Q: The target is a TonB C-terminal domain-containing protein from Bacteroidota, and the binder is a 68-residue minibinder.

Target: MKNITKTILMSLILFLSISANAQKTPYYNTQEQAIEAAYIAFDNEMNSGELKEWATSKGIKGSYTFDITIGGKKGEVYTVSTIERSEDGEIGHQNSLKNYVKLMRMPFKLPKDRSYKFRYEFKF

Starting binder: EEEEEEEGDLFNLDEEEYAALSPEDRKRLERYRRLLREAPKEAIGKIRREMKEFMRKVLKKYMKKLAQ

Where is the site?

A: It spans the target's helical stretches Glu50 to Lys58 and Asn95 to Leu103, the loop residues Met104 and Arg105, and a strand from Glu76 to Val80. The starting binder has no reliable placement on the target. All structures and outcomes here are computed, not measured, and real binding may differ.

Q: Taking the starting binder as the baseline, what do Glu3→Ile and Glu17→Leu do to affinity?

A: They lower predicted affinity. Both trade an acid for a hydrophobic side chain, in the binder's opening loop and first helix respectively. Neither design docks convincingly, so contacts cannot explain the drop.

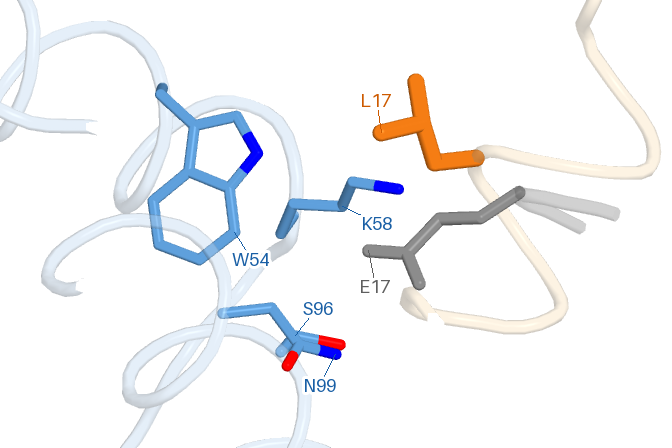
Glu17→Leu near target Trp54, Lys58, Ser96 and Asn99, with the old side chain gray, the new one orange and target residues blue. Dashes in these pictures mark polar contacts in a single prediction; a bond that most other predictions lack is treated as absent in the text.

Q: Tell me whether Gln68→Lys affects binding.

A: It doesn't appear to in the prediction. Adding a positive charge at the binder's tip leaves its placement uncertain, and the baseline stays.

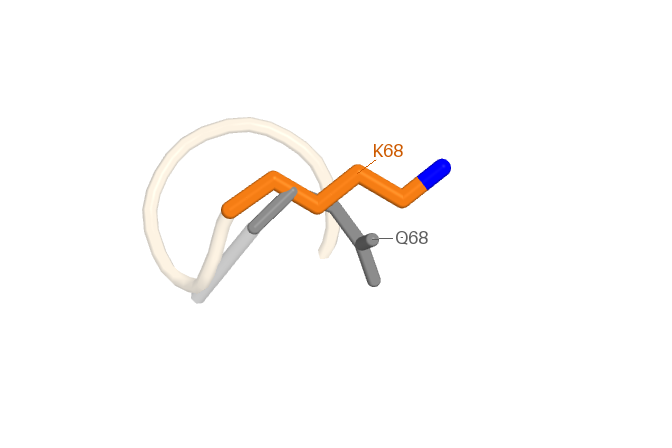
Gln68→Lys, with the old binder overlaid on the new pose and no target residue close enough to draw.

Q: How would you classify binding with Glu3→Ser and Glu17→Gln?

A: Predicted to decrease. Neutral polar residues also fall short of these glutamates, hinting that a charge matters, though there is still no dependable pose to show why.

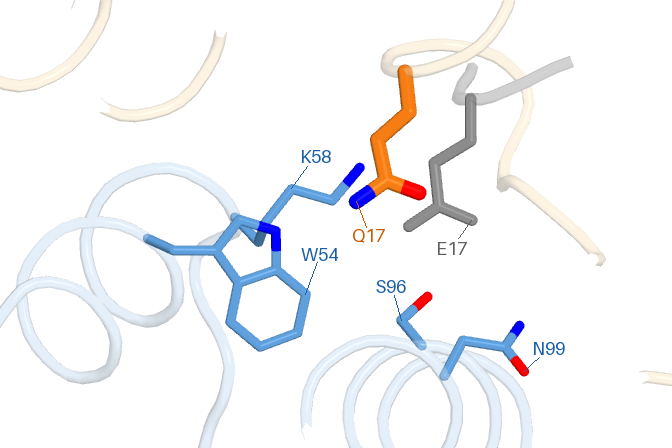
Glu17→Gln near target Trp54, Lys58, Ser96 and Asn99.

Q: Help me understand the effect of Leu59→Trp on recognition.

A: Predicted recognition improves. A well-defined pose emerges, with Trp59, on the binder's third helix, nestled against target Trp54, Asn99, Tyr100 and Leu103. Its broad ring probably spans this largely hydrophobic patch better than leucine can. This becomes the baseline.

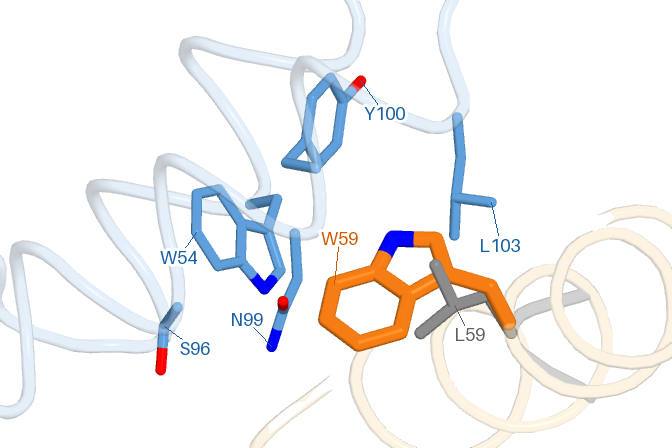
Leu59→Trp among target Trp54, Asn99, Tyr100 and Leu103.

Q: With Glu1→Asp and Asn12→Ile, would the binder hold on more firmly?

A: Yes, more firmly, as modelled. Position 1 makes no lasting contact either way. In the binder's loop, Ile12 keeps the backbone hydrogen bond to target Asn99 and adds packing against Asn95, while binder Leu66 leaves target Ser57. The added packing may help, but it isn't tested alone. Both replacements are kept.

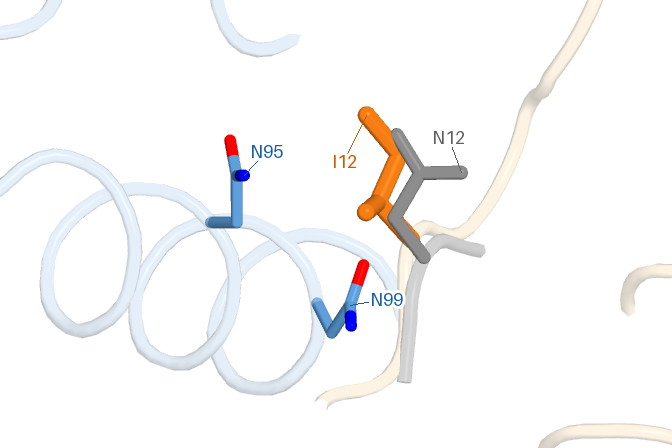
Asn12→Ile beside target Asn95 and Asn99.

Q: What do Glu17→Lys and Arg56→Gln do to affinity?

A: They lower predicted affinity sharply, and the pose becomes unreliable. In the baseline, binder Glu17 forms a salt bridge with target Lys58 and a hydrogen bond to Ser96, so lysine there could be repelled. Binder Arg56 hydrogen-bonds to the backbone of target Leu103 and rests against Arg105 despite their like charges. Either loss could matter.

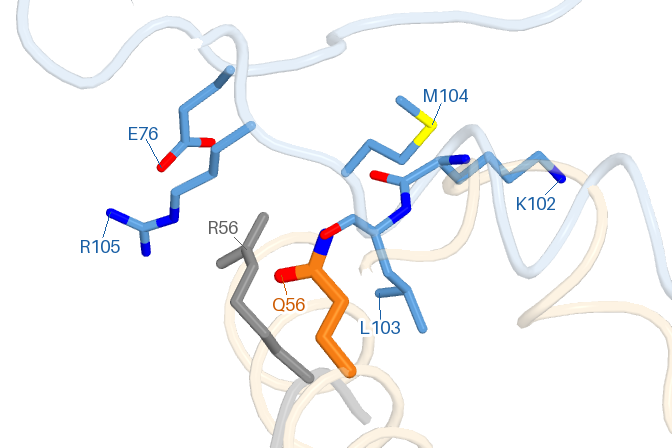
Arg56→Gln overlaid on the earlier pose, near target Glu76, Leu103 and Arg105.

Q: Tell me whether Ile12→Tyr and Met55→Phe affect binding.

A: They seem to: predicted binding weakens greatly, with no clear docking left. Binder Ile12 lies against target Asn95, and Met55, in the third helix, against Leu103. Rigid rings may be too bulky for one or both spots.

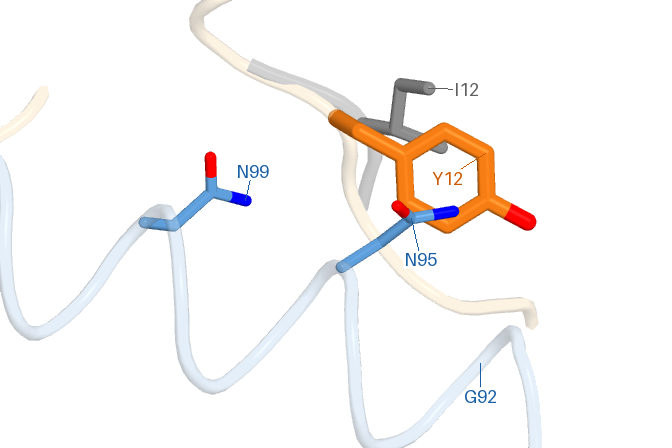
Ile12→Tyr near target Gly92, Asn95 and Asn99.

Q: How would you classify binding with Phe11→Val and Leu66→Met?

A: Greatly decreased in the prediction, which no longer settles on a pose. The binder's loop residue Phe11 covers target Asn99, Lys102 and Leu103, whereas Leu66 only grazes Trp54. Losing the ring is the likelier cause, though the pairing leaves that open.

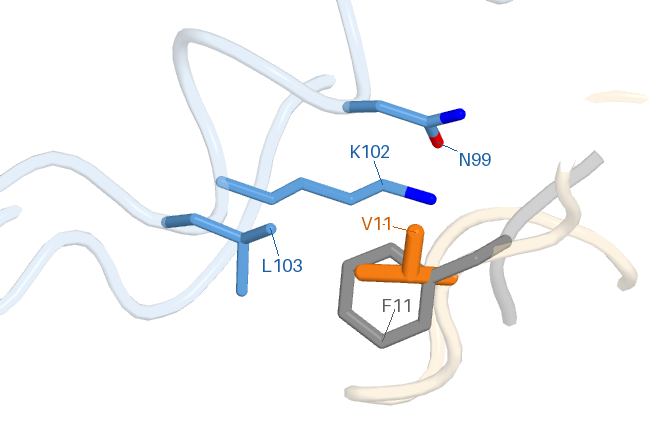
Phe11→Val beside target Asn99, Lys102 and Leu103.

Q: What happens to recognition with Ile12→Leu and Asp14→Gly?

A: Predicted recognition suffers badly. Leu12 keeps isoleucine's contacts, but glycine removes the salt bridge from the binder's loop to target Lys58. The pose shifts, and binder Glu17 loses its bridge to that lysine too. This suggests that acids around Lys58 help position the binder.

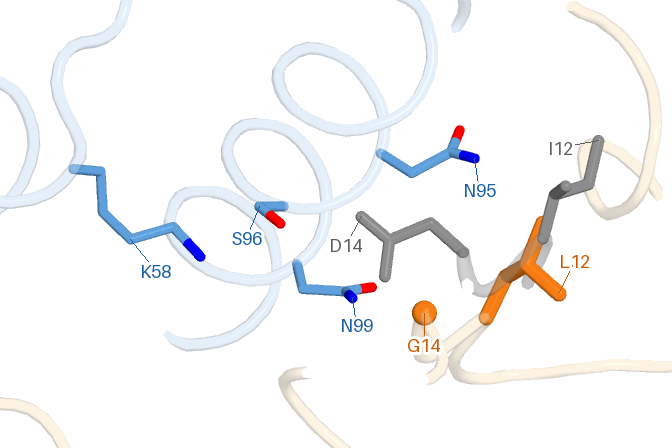
Ile12→Leu and Asp14→Gly near target Lys58, Asn95 and Asn99.

Q: Would Leu10→Pro and Ala67→Leu give a firmer hold?

A: Yes, a firmer one is predicted. Pro10 retains the backbone hydrogen bond to target Lys102 and may stiffen the binder's loop. At the third helix's end, Leu67 reaches target Glu50 and Glu53, where alanine makes no consistent contact, and binder Leu66 regains Ser57. Both replacements join the baseline, with their shares unresolved.

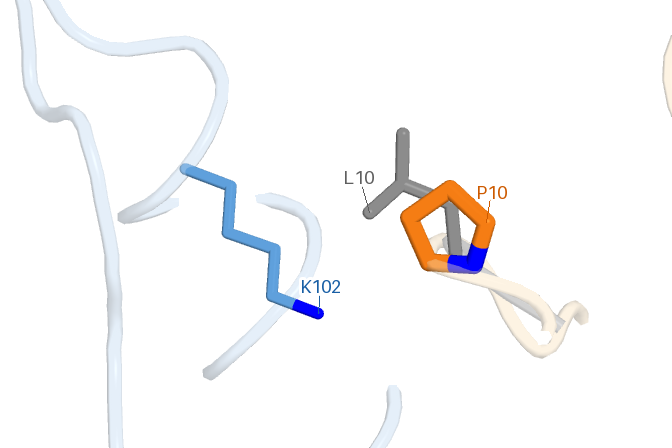
Leu10→Pro beside target Lys102.

Q: What do Phe11→Trp and Glu17→Pro do to affinity?

A: They lower predicted affinity steeply, leaving no trustworthy pose. Tryptophan may crowd phenylalanine's place against target Asn99, Lys102 and Leu103. Proline cannot make glutamate's bonds to target Lys58 and Ser96, and may distort the binder's first helix.

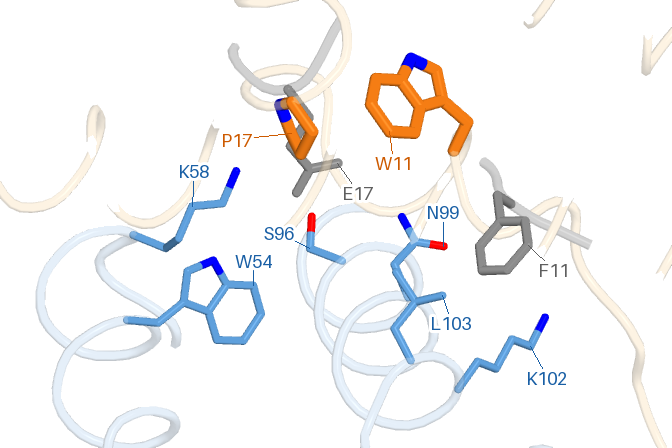
Phe11→Trp and Glu17→Pro overlaid on the earlier pose, near target Lys58, Ser96, Asn99, Lys102 and Leu103.

Q: Tell me whether Lys60→Arg and Met63→Val affect binding.

A: They seem to: predicted binding improves. Both sit in the third helix. Arg60 forms a salt bridge with target Glu50, where lysine has no stable partner, and the smaller Val63 keeps methionine's packing against Glu50, Trp54 and Tyr100. The new bridge plausibly helps, although one between binder Lys52 and target Glu76 disappears. Both replacements carry forward.

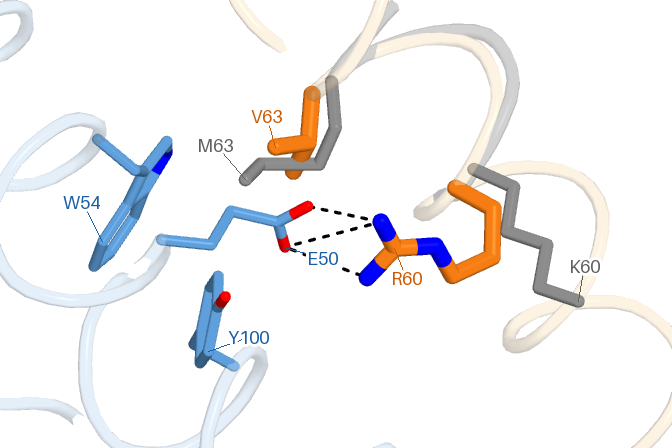
Lys60→Arg and Met63→Val near target Glu50, Trp54 and Tyr100.

Q: How would you classify binding with Glu6→Tyr and Pro10→Trp?

A: Decreased, by prediction. Trp10 preserves the backbone hydrogen bond to target Lys102, but Tyr6 gives up the loop's salt bridge to it. Binder Lys52 and Arg56 gain bridges to target Glu76, and binder Tyr62 a hydrogen bond to Lys58, apparently without compensating.

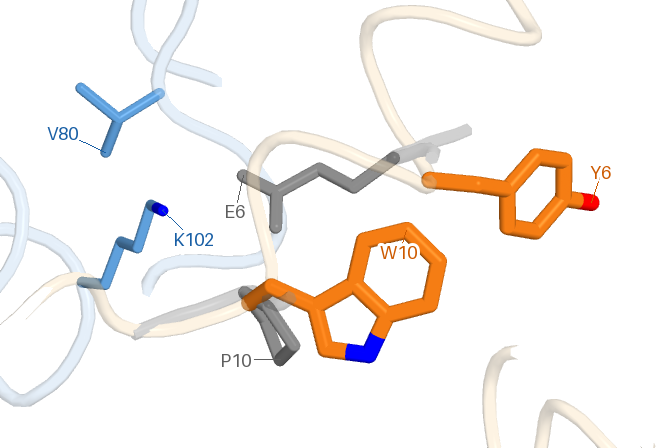
Glu6→Tyr and Pro10→Trp near target Val80 and Lys102.

Q: Help me understand how Ile12→Lys and Trp59→Met affect recognition.

A: Modelled recognition suffers. Lys12 keeps isoleucine's contacts, but Met59 touches only target Leu103, giving up Trp54, Asn99 and Tyr100. Binder Tyr62 also loses its hydrogen bond to Trp54. Binder Lys52 and Arg56 pair with target Glu76, and Leu66 meets Lys58, yet these gains probably cannot replace the ring.

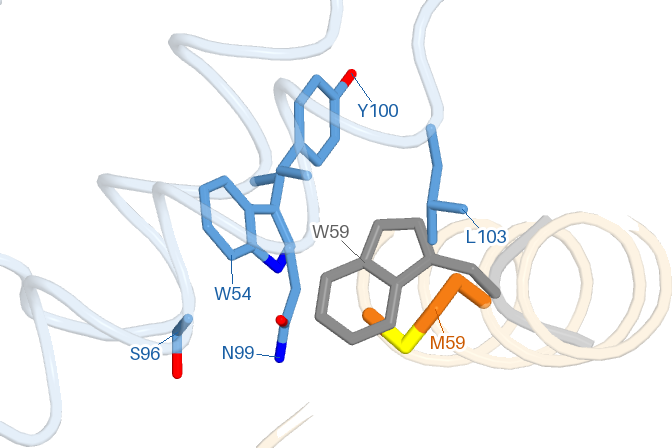
Trp59→Met among target Trp54, Asn99, Tyr100 and Leu103.

Q: Would the binder hold more firmly with Leu13→Arg and Glu17→Asp?

A: No, far less firmly in the prediction, and its placement becomes uncertain. Aspartate keeps the charge but may be too short to reach both target Lys58 and Ser96. Leu13, in the loop, only brushes target Asn99, but arginine there could disturb the binder's fold or nearby charge pairs.

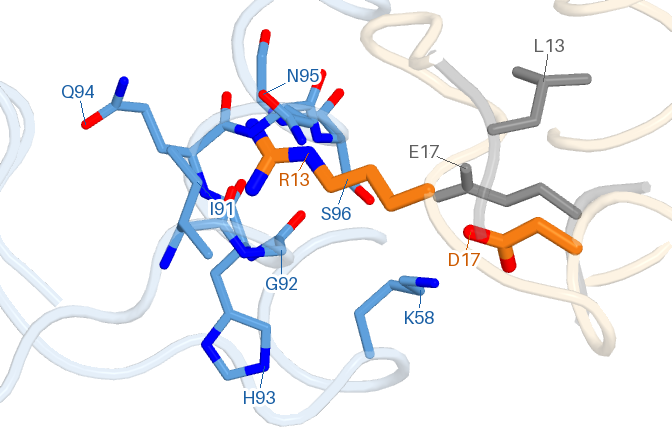
Leu13→Arg and Glu17→Asp overlaid on the earlier pose, near target Lys58, Asn95 and Ser96.

Q: What do Glu3→Thr and Lys52→Leu do to affinity?

A: They lower predicted affinity. Neither residue at position 3 engages the target consistently. Lys52, in the third helix, hydrogen-bonds to the backbone of target Val77, whereas leucine only skims Leu103. Losing that bond is the likelier explanation.

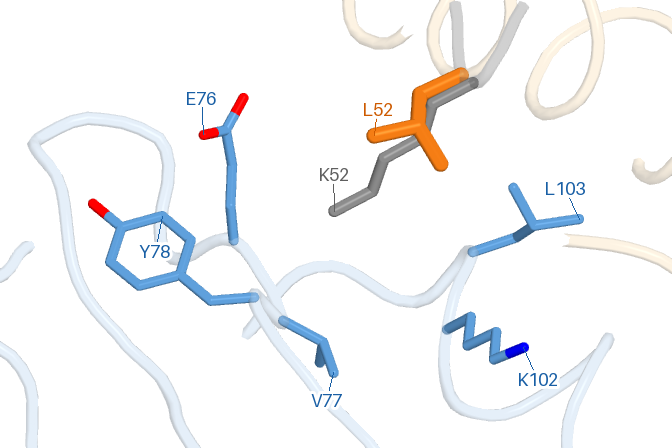
Lys52→Leu near target Glu76, Val77 and Leu103.

Q: Which design is best overall?

A: The baseline from the Lys60→Arg and Met63→Val trial, which also carries Glu1→Asp, Leu10→Pro, Asn12→Ile, Leu59→Trp and Ala67→Leu. It has a confidently modelled interface and is predicted to bind far better than the starting binder.

Final binder: DEEEEEEGDPFILDEEEYAALSPEDRKRLERYRRLLREAPKEAIGKIRREMKEFMRKVWRKYVKKLLQ

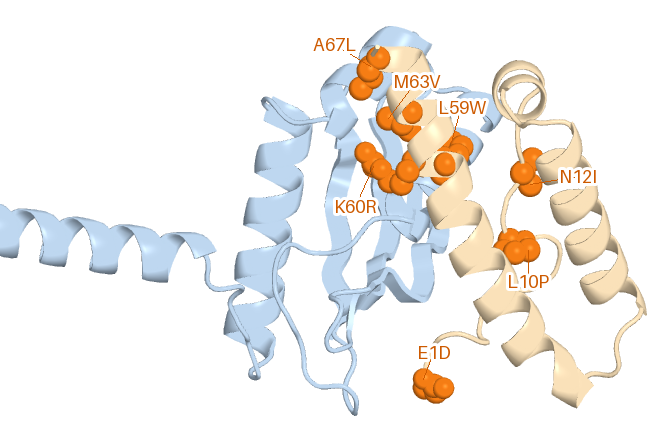
The final complex, with the target pale blue, the binder pale orange and side chains that differ from the start as orange spheres.

Q: What does this target want from a binder?

A: The predictions favor tryptophan at binder position 59, against target Trp54, Asn99, Tyr100 and Leu103, the only replacement to help on its own. Around it they favor hydrophobic packing from binder Phe11, Ile12, Met55, Val63 and Leu67.

They also favor complementary charges: binder Glu6 for target Lys102, Asp14, Glu16 and Glu17 for Lys58, and Arg60 for Glu50. Binder Lys52 and Arg56 supply hydrogen bonds to the target's backbone.

Though the evidence comes from paired replacements, the predictions discourage shrinking Trp59, resizing Phe11, putting rings at 12 and 55, removing the acids at 6 and 14, altering Glu17, and giving up those backbone bonds.